Side-chain swaps in a minibinder against a thiol-disulfide oxidoreductase

The target is a thiol-disulfide oxidoreductase from Bdellovibrionales, possibly a single domain of it, with the sequence: MEKPKSTSHSGITVYYDGLCQLCSREIAHYRKLEGAENIAFVDITSSGFDANTEGLDPHKIHKSLHVRDSEGQIFTGVEAFIVIWTQLRSLKKIVPFVSFAPVKKTLEAGYFLFAKIRPLLPRKKCSDSPYCKT

The binder is a helical miniprotein of 92 residues, which starts as: SEEERRRMRRLILFILESLAREAEDPAEINEAIRKVRELMRDERVSFIEFLERVLELLEELKETGDFSKDVKSSLKVLIFIVRSDLRRELRQ

Structure prediction before any mutation:
Amino acid sequence: MEKPKSTSHSGITVYYDGLCQLCSREIAHYRKLEGAENIAFVDITSSGFDANTEGLDPHKIHKSLHVRDSEGQIFTGVEAFIVIWTQLRSLKKIVPFVSFAPVKKTLEAGYFLFAKIRPLLPRKKCSDSPYCKT
Amino acid sequence: SEEERRRMRRLILFILESLAREAEDPAEINEAIRKVRELMRDERVSFIEFLERVLELLEELKETGDFSKDVKSSLKVLIFIVRSDLRRELRQ
């Protein structure tokens, strides 16, 4: 697939769930920040997305945020957010604090709880569209 | 700027020291810390060379160290941060 025509040069690729309202809101916020031009945002719920072609596990991709750097390394969960924040100028300032091991562990515990309650959160419905085969 | 470069050097050291306190056997992390401090004191080492040497140390530490998943994950993130800054310096 020739979709990524502009290599994200020194950038990263963020794989997010476009049907998750909370996740979509967070991504929309990041798009507005300085540094977002170095981030390729990929909606894993789009018709063109194939996890296997991207080298990602189809079973895990929808369970947590995934971020790929320019070297191909995959980061998930809290670490994926830290990688994103490193690219966003206004948020890079918090990276030292959140990278401190006790703080990072606390955030990981919080993200684990979020992941367990995430299925209970509102999702965008596909069945309201004649183009959707739900 | 030179202030951002000083902060980056201190950040690397701060994170490594944090990981050494977390690890069950911090011997290899402490050796890496010693090498980073030595590089920081050597005025002949440019910032780009510092980042290159640190990146090599961190990648070796991640590959050869017998660390918990949490410590290895933190090393992976630190490697990303260092590589990101190195790439920025090389663009100038």
């Amino acid at each position: 697939m020739e979709k990524p025509k502009s290599t994200s040069h020194s950038g990263i690729t963020v794989y997010y769930d476009g049907l998750c309202q909370l996740c979509s809101r967070e991504i929309a916020h990041y798009r507005k920040l300085e540094g977002a031009e170095n981030i390729a945002f990929v909606d894993i719920t789009s018709s063109g997305f194939d996890a296997n072609t991207e080298g990602l596990d189809p079973h895990k991709i929808h369970k947590s945020l995934h971020v790929r750097d320019s070297e191909g390394q995959i980061f998930t969960g809290v670490e994926a957010f830290i990688v994103i924040w490193t690219q966003l100028r206004s948020l890079k300032k918090i990276v030292p604090f959140v990278s401190f091991a006790p703080v990072k562990k606390t955030l990981e515990a919080g993200y684990f709880l979020f992941a367990k309650i995430r299925p209970l959160l509102p999702r965008k419905k596909c069945s309201d569209s004649p183009y959707c085969k739900t | 700027s030179e202030e951002e470069r000083r902060r980056m050097r201190r950040l690397i050291l701060f994170i490594l020291e944090s990981l050494a306190r977390e690890a069950e056997d911090p011997a290899e992390i402490n050796e890496a810390i010693r090498k980073v401090r030595e590089l920081m004191r050597d005025e002949r080492v440019s910032f780009i060379e510092f980042l290159e040497r640190v990146l090599e140390l961190l990648e070796e530490l991640k590959e050869t160290g017998d660390f918990s998943k949490d410590v290895k994950s933190s090393l992976k993130v630190l490697i990303f941060i260092v590589r990101s800054d190195l790439r920025r310096e090389l663009r100038q």

The site on the target is largely helical, with neighboring strands and loops. It combines nonpolar residues, including I12, F75, V83, P96 and F100, with acidic D69, E71, E79 and E108 and basic R89, K92 and K104. All structures and changes in binding described here are computed, and none has been checked by experiment. Each design is made from the best design so far and compared with it. The starting design has no reliably predicted position on the target.

The design K62→R/S84→R, in binder helices 3 and 4, is a predicted loss for binding. One swap keeps a positive charge, and the other replaces a small hydroxyl side chain with a long, charged one. Neither parent nor variant is placed with confidence, so contacts cannot explain the result.

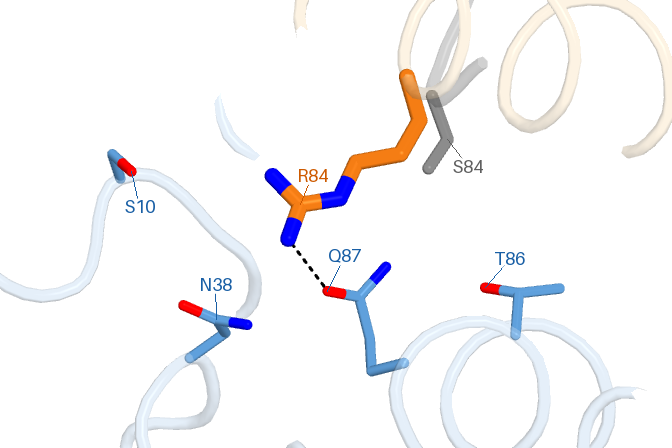
The binder's S84→R swap near target S10, N38, T86 and Q87, with the old side chain gray, the new one orange and target residues blue. In every panel, a dashed line is a polar contact in that particular model; the description keeps to bonds found in a majority of the models.

In models of the complex, the S84→A/D85→Q variant binds less favorably than the starting design. Helix 4 gives up a hydroxyl and a negative charge, but the placement remains too uncertain to say what either was doing. The starting design is retained.

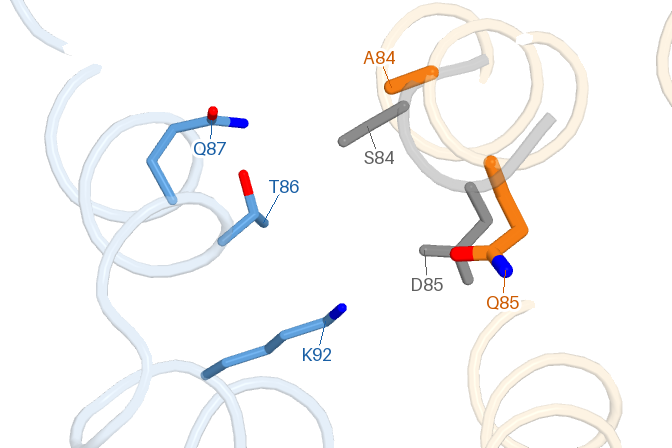
The binder's S84→A/D85→Q swaps with target T86, Q87 and K92.

The R7→E/S18→Q variant, altered in helix 1, is predicted to engage the target more strongly than the starting design does. The binder now takes a definite position, with its Q18 lying against target F100 and its E7 making no lasting contact. Glutamine's longer reach plausibly helps, although the charge reversal could contribute indirectly. Both swaps are carried forward.

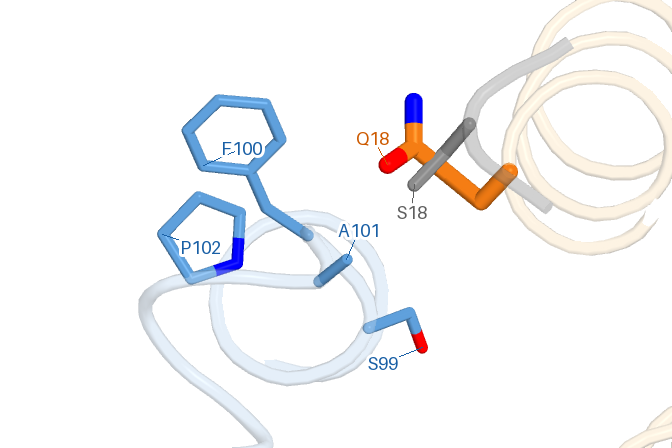
The binder's S18→Q swap beside target S99, F100, A101 and P102.

The helix 4 pair F80→Y/D85→G is computed to be roughly binding-neutral. Binder F80 rests against target I12, D69, V83, T86 and Q87; tyrosine keeps most of that packing and hydrogen-bonds to Q87 and the V83 backbone. Binder K76 also gains contacts with target F75 and the I74 backbone, while glycine forfeits the salt bridge from binder D85 to target K92. Gains and losses may cancel, and neither swap is kept.

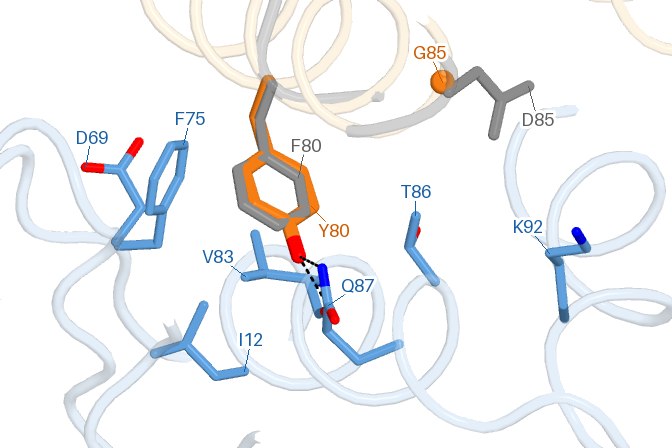
The binder's F80→Y/D85→G swaps among target I12, D69, V83, T86, Q87 and K92.

When modelled with the target, the F80→Y/R88→E variant binds far less favorably than the best design so far. Binder R88, in helix 4, sits near the similarly charged target K92, so glutamate might seem a better partner, yet the binder loses its defined position. The earlier contacts do not explain this, and the effects of the two swaps cannot be separated.

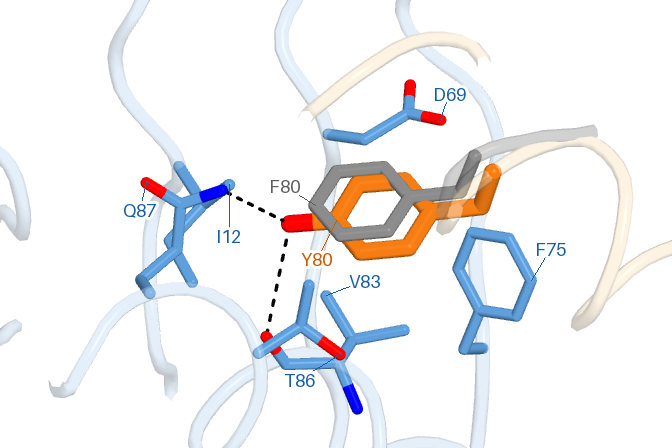
The binder's F80→Y swap with target I12, D69, F75, V83, T86 and Q87.

The F80→Y/I81→V variant is expected to engage the target much less strongly than the best design so far. Binder I81 only grazes target T86 and V95, but shortening it beside the new tyrosine leaves no dependable placement. Valine's weaker preference for helices may matter, as may the tyrosine's added hydroxyl.

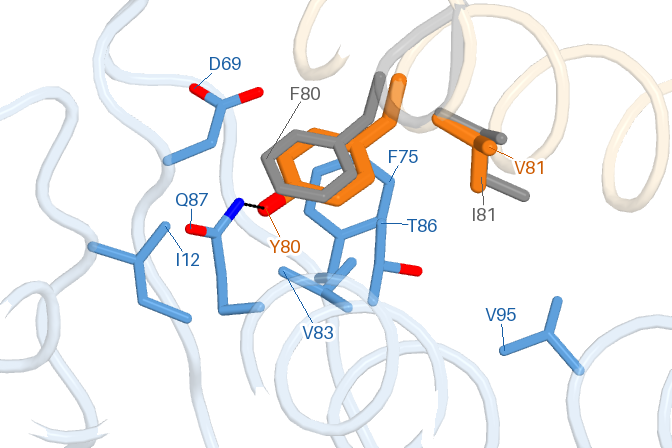
The binder's F80→Y/I81→V swaps near target I12, F75, V83, T86 and V95.

The design V77→I/F80→N is a large predicted loss for binding. Binder V77 lies against target F75 and E79, one helical turn from binder F80, and the variant has no settled position. A small polar asparagine probably cannot replace the ring's broad packing, though the bulkier isoleucine may also fit poorly.

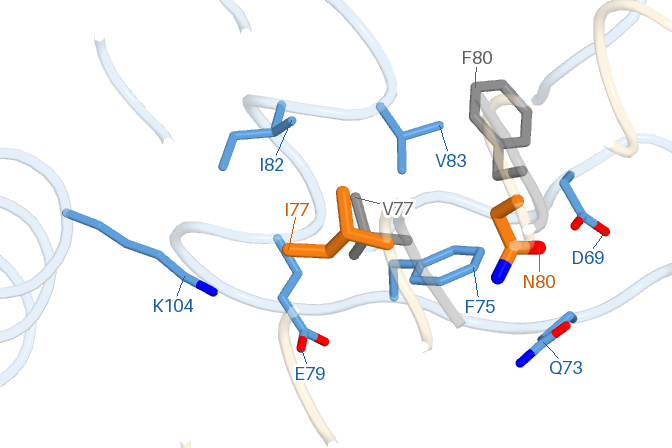
The binder's V77→I/F80→N swaps with target D69, F75, E79, I82 and V83.

In the computed complex, the Q18→M/D85→W variant binds far less favorably than the best design so far. Nonpolar side chains replace both the glutamine against target F100 and the aspartate paired with target K92, and no clear arrangement emerges. Losing the salt bridge seems an incomplete explanation, since the design containing D85→G loses it too at no net predicted cost.

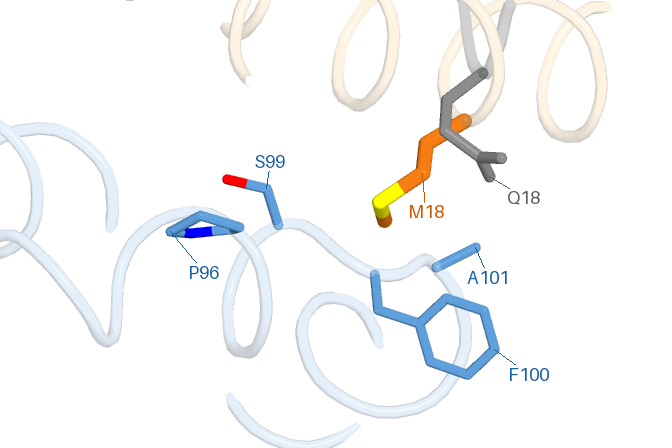
The binder's Q18→M swap beside target P96, S99, F100 and A101.

The Q18→I/K76→M variant is predicted to engage the target much more weakly than the best design so far. Binder K76, in helix 4, lies against target Q73 and donates a hydrogen bond to it, which methionine cannot do. Isoleucine meanwhile puts a branched side chain where glutamine meets target F100. Either change could explain why the binder can no longer be placed reliably.

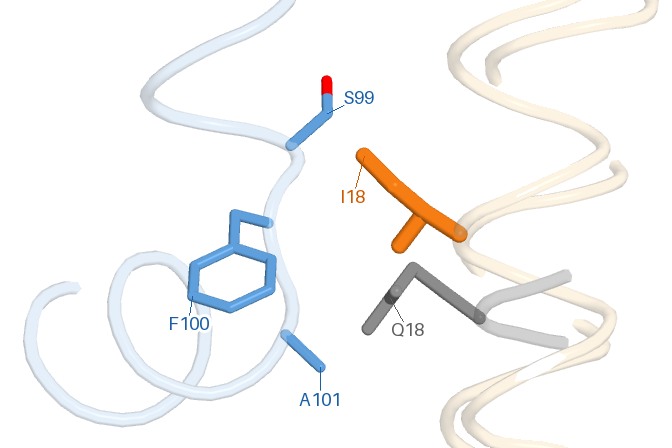
The binder's Q18→I swap beside target S99, F100 and A101.

The pair F80→Y/I81→A is a large computed loss for binding. Alanine trims away most of the side chain that brushes target T86 and V95, and the binding position again becomes uncertain. Since alanine favors helices, poor helix formation cannot account for both this result and the valine one. Lost bulk at binder position 81, the accompanying tyrosine, or both are likelier causes.

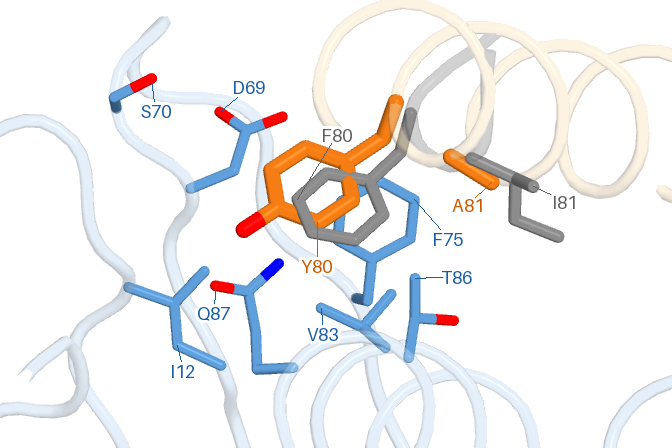
The binder's F80→Y/I81→A swaps, superimposed on the earlier design's pose, near target I12, D69, F75, V83, T86 and Q87.

Modelled against the target, the Q18→H/K76→N variant binds far less favorably than the best design so far. Both new residues are polar, yet the binder has no trustworthy placement, so polarity alone appears insufficient. Asparagine may be too short to reach target Q73, and histidine's rigid ring may not settle against target F100 as glutamine does.

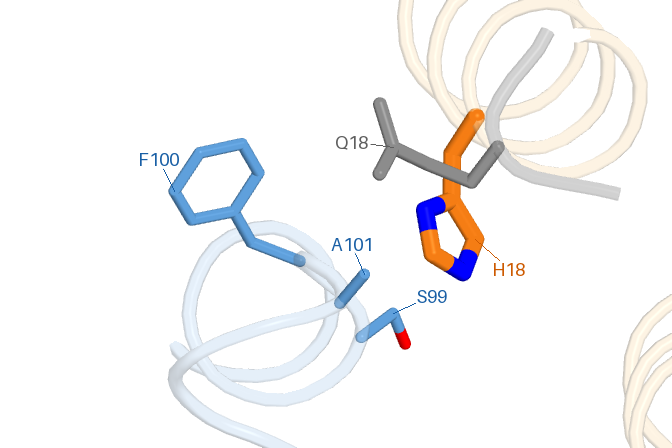
The binder's Q18→H swap beside target S99, F100 and A101.

The E59→R/K76→R variant is predicted to engage the target more strongly than the best design so far, which still carries only R7→E/S18→Q. In helix 3, binder E59 has no stable partner, whereas R59 forms a salt bridge with target E71. Binder R76 keeps the hydrogen bond to target Q73, adds one to the I74 backbone and leans on F75. Binder R83 now pairs with target D69 and E71, while binder R87 releases E71. Additional positive charge appears to suit this acidic patch, and arginine offers more hydrogen-bond donors than lysine. Both swaps are kept, with their separate contributions unknown.

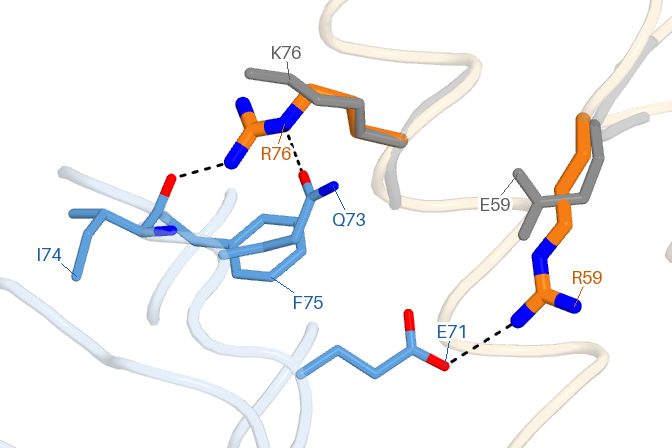
The binder's E59→R/K76→R swaps with target E71, Q73, I74 and F75.

The design Q18→L/S73→V is a large predicted loss for binding. In the parent, binder Q18 both touches target F100 and hydrogen-bonds to the A101 backbone, while binder S73, in helix 4, hydrogen-bonds to target E79. Neither new side chain can make such bonds, which may be why the variant lacks a definite position.

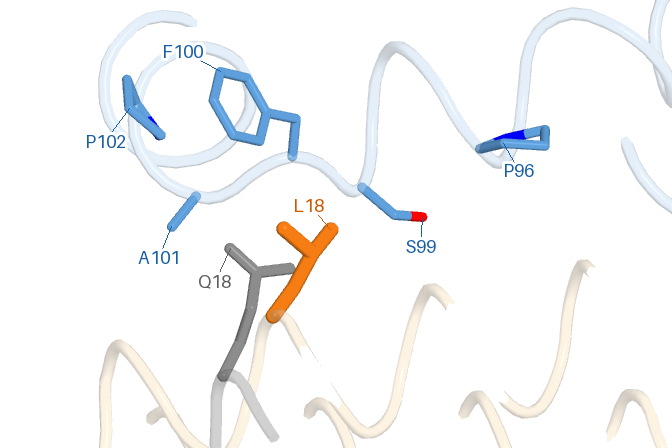
The binder's Q18→L swap among target P96, S99, F100, A101 and P102.

In models of the complex, the S74→M/D85→E variant binds more favorably than the best design so far. In helix 4, methionine exchanges serine's hydrogen bond to target K104 for packing against that lysine, and glutamate preserves the salt bridge to target K92. Elsewhere, binder F14 gains contact with target P96, while binder I15 and F80 lose contact with target S99 and T86, respectively. Lysine's long hydrocarbon stem may suit methionine, and glutamate's extra length may ease the charge pairing. Both swaps are carried forward.

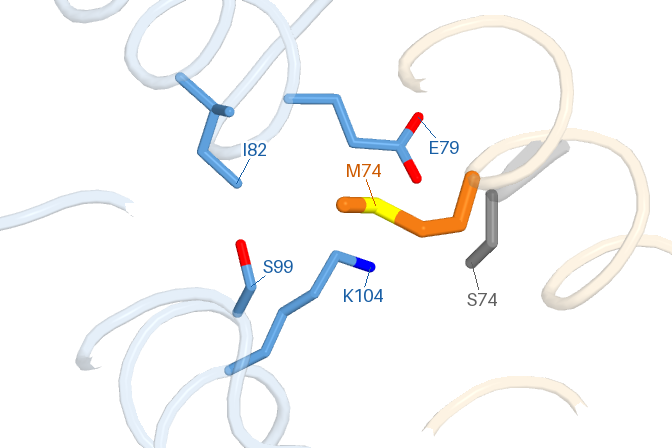
The binder's S74→M swap near target E79, I82, S99 and K104.

The R59→Q/I81→A variant is expected to engage the target far less strongly than the best design so far. Neutral Q59 loses the salt bridge to target E71, while A81 still touches target T86, as isoleucine does. Binder R87 picks up E71, but binder R83 loses its bridge to target D69, and helix 1 loses F14's packing against target F100 and Q18's bond to target A101. The missing charge is a plausible cause, although the smaller alanine could also shift how the binder sits. Neither swap is kept.

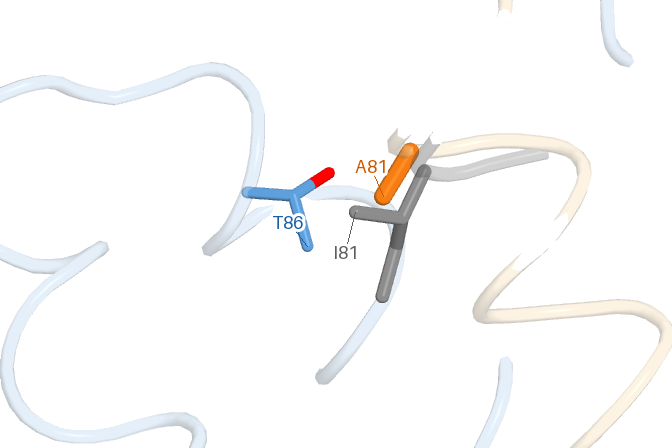
The binder's I81→A swap beside target T86.

The pair E3→R/D70→K is a predicted gain for binding. Binder D70, in helix 4, only skims the similarly charged target E79, whereas K70 forms a salt bridge with target E108. Binder position 3, in helix 1, makes no persistent contact before or after, and binder R76 loses its packing against target F75. The new charge pair is the most visible explanation, though a longer-range effect of R3 cannot be excluded. Both swaps are kept.

The best design overall thus carries E3→R/R7→E/S18→Q/E59→R/D70→K/S74→M/K76→R/D85→E. It is predicted to bind far better than the start, with a confidently modelled interface, and its sequence is: SERERREMRRLILFILEQLAREAEDPAEINEAIRKVRELMRDERVSFIEFLERVLELLRELKETGDFSKKVKSMLRVLIFIVRSELRRELRQ

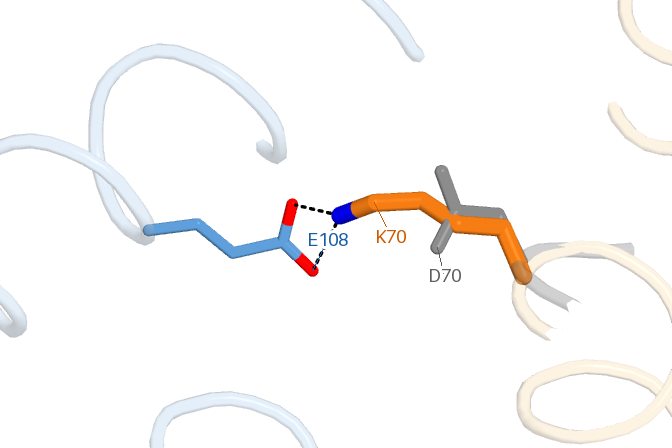
The binder's D70→K swap beside target E108.



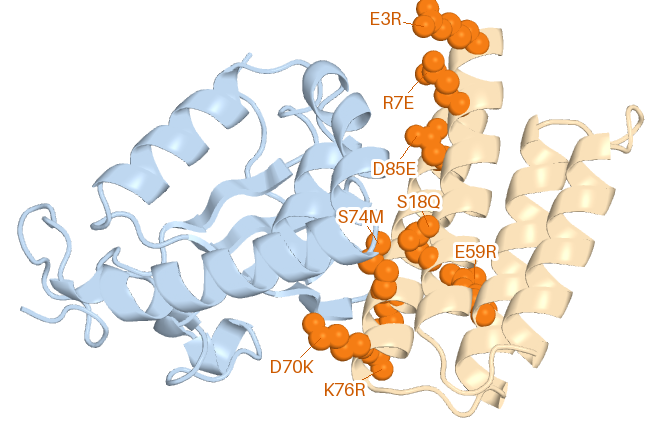
The whole final complex, with the target pale blue, the binder pale orange and side chains that differ from the start as orange spheres.

The predictions favor a binder that lays helix 4 across the site with a nonpolar center. An aromatic F80 meets target I12, D69, F75, V83 and Q87, flanked by binder V77 against target F75 and E79 and binder I81 against target T86. Binder M74 adds packing against target K104, and the hydroxyls of binder S73 and S84 can hydrogen-bond to target E79 and Q87. Helix 1 supplies another patch, where L11 and F14 cover target V95, P96, S99 and F100, and Q18 combines contact with target F100 and a hydrogen bond to the A101 backbone.

Around this packing, the models favor complementary charges: binder R59 and R83 at the target's D69 and E71 patch, binder K70 opposite target E108, and acidic binder E4 and E85 opposite target R89 and K92. A long, basic side chain at binder position 76 is preferred beside target Q73. The predictions disfavor designs that replace binder Q18, shrink F80 or I81, make S73 nonpolar, or remove the positive charge at positions 59 or 76, and no design with tyrosine at position 80 improves on its parent. Because every swap is tested alongside another, these preferences are firmer for the combinations than for any single residue.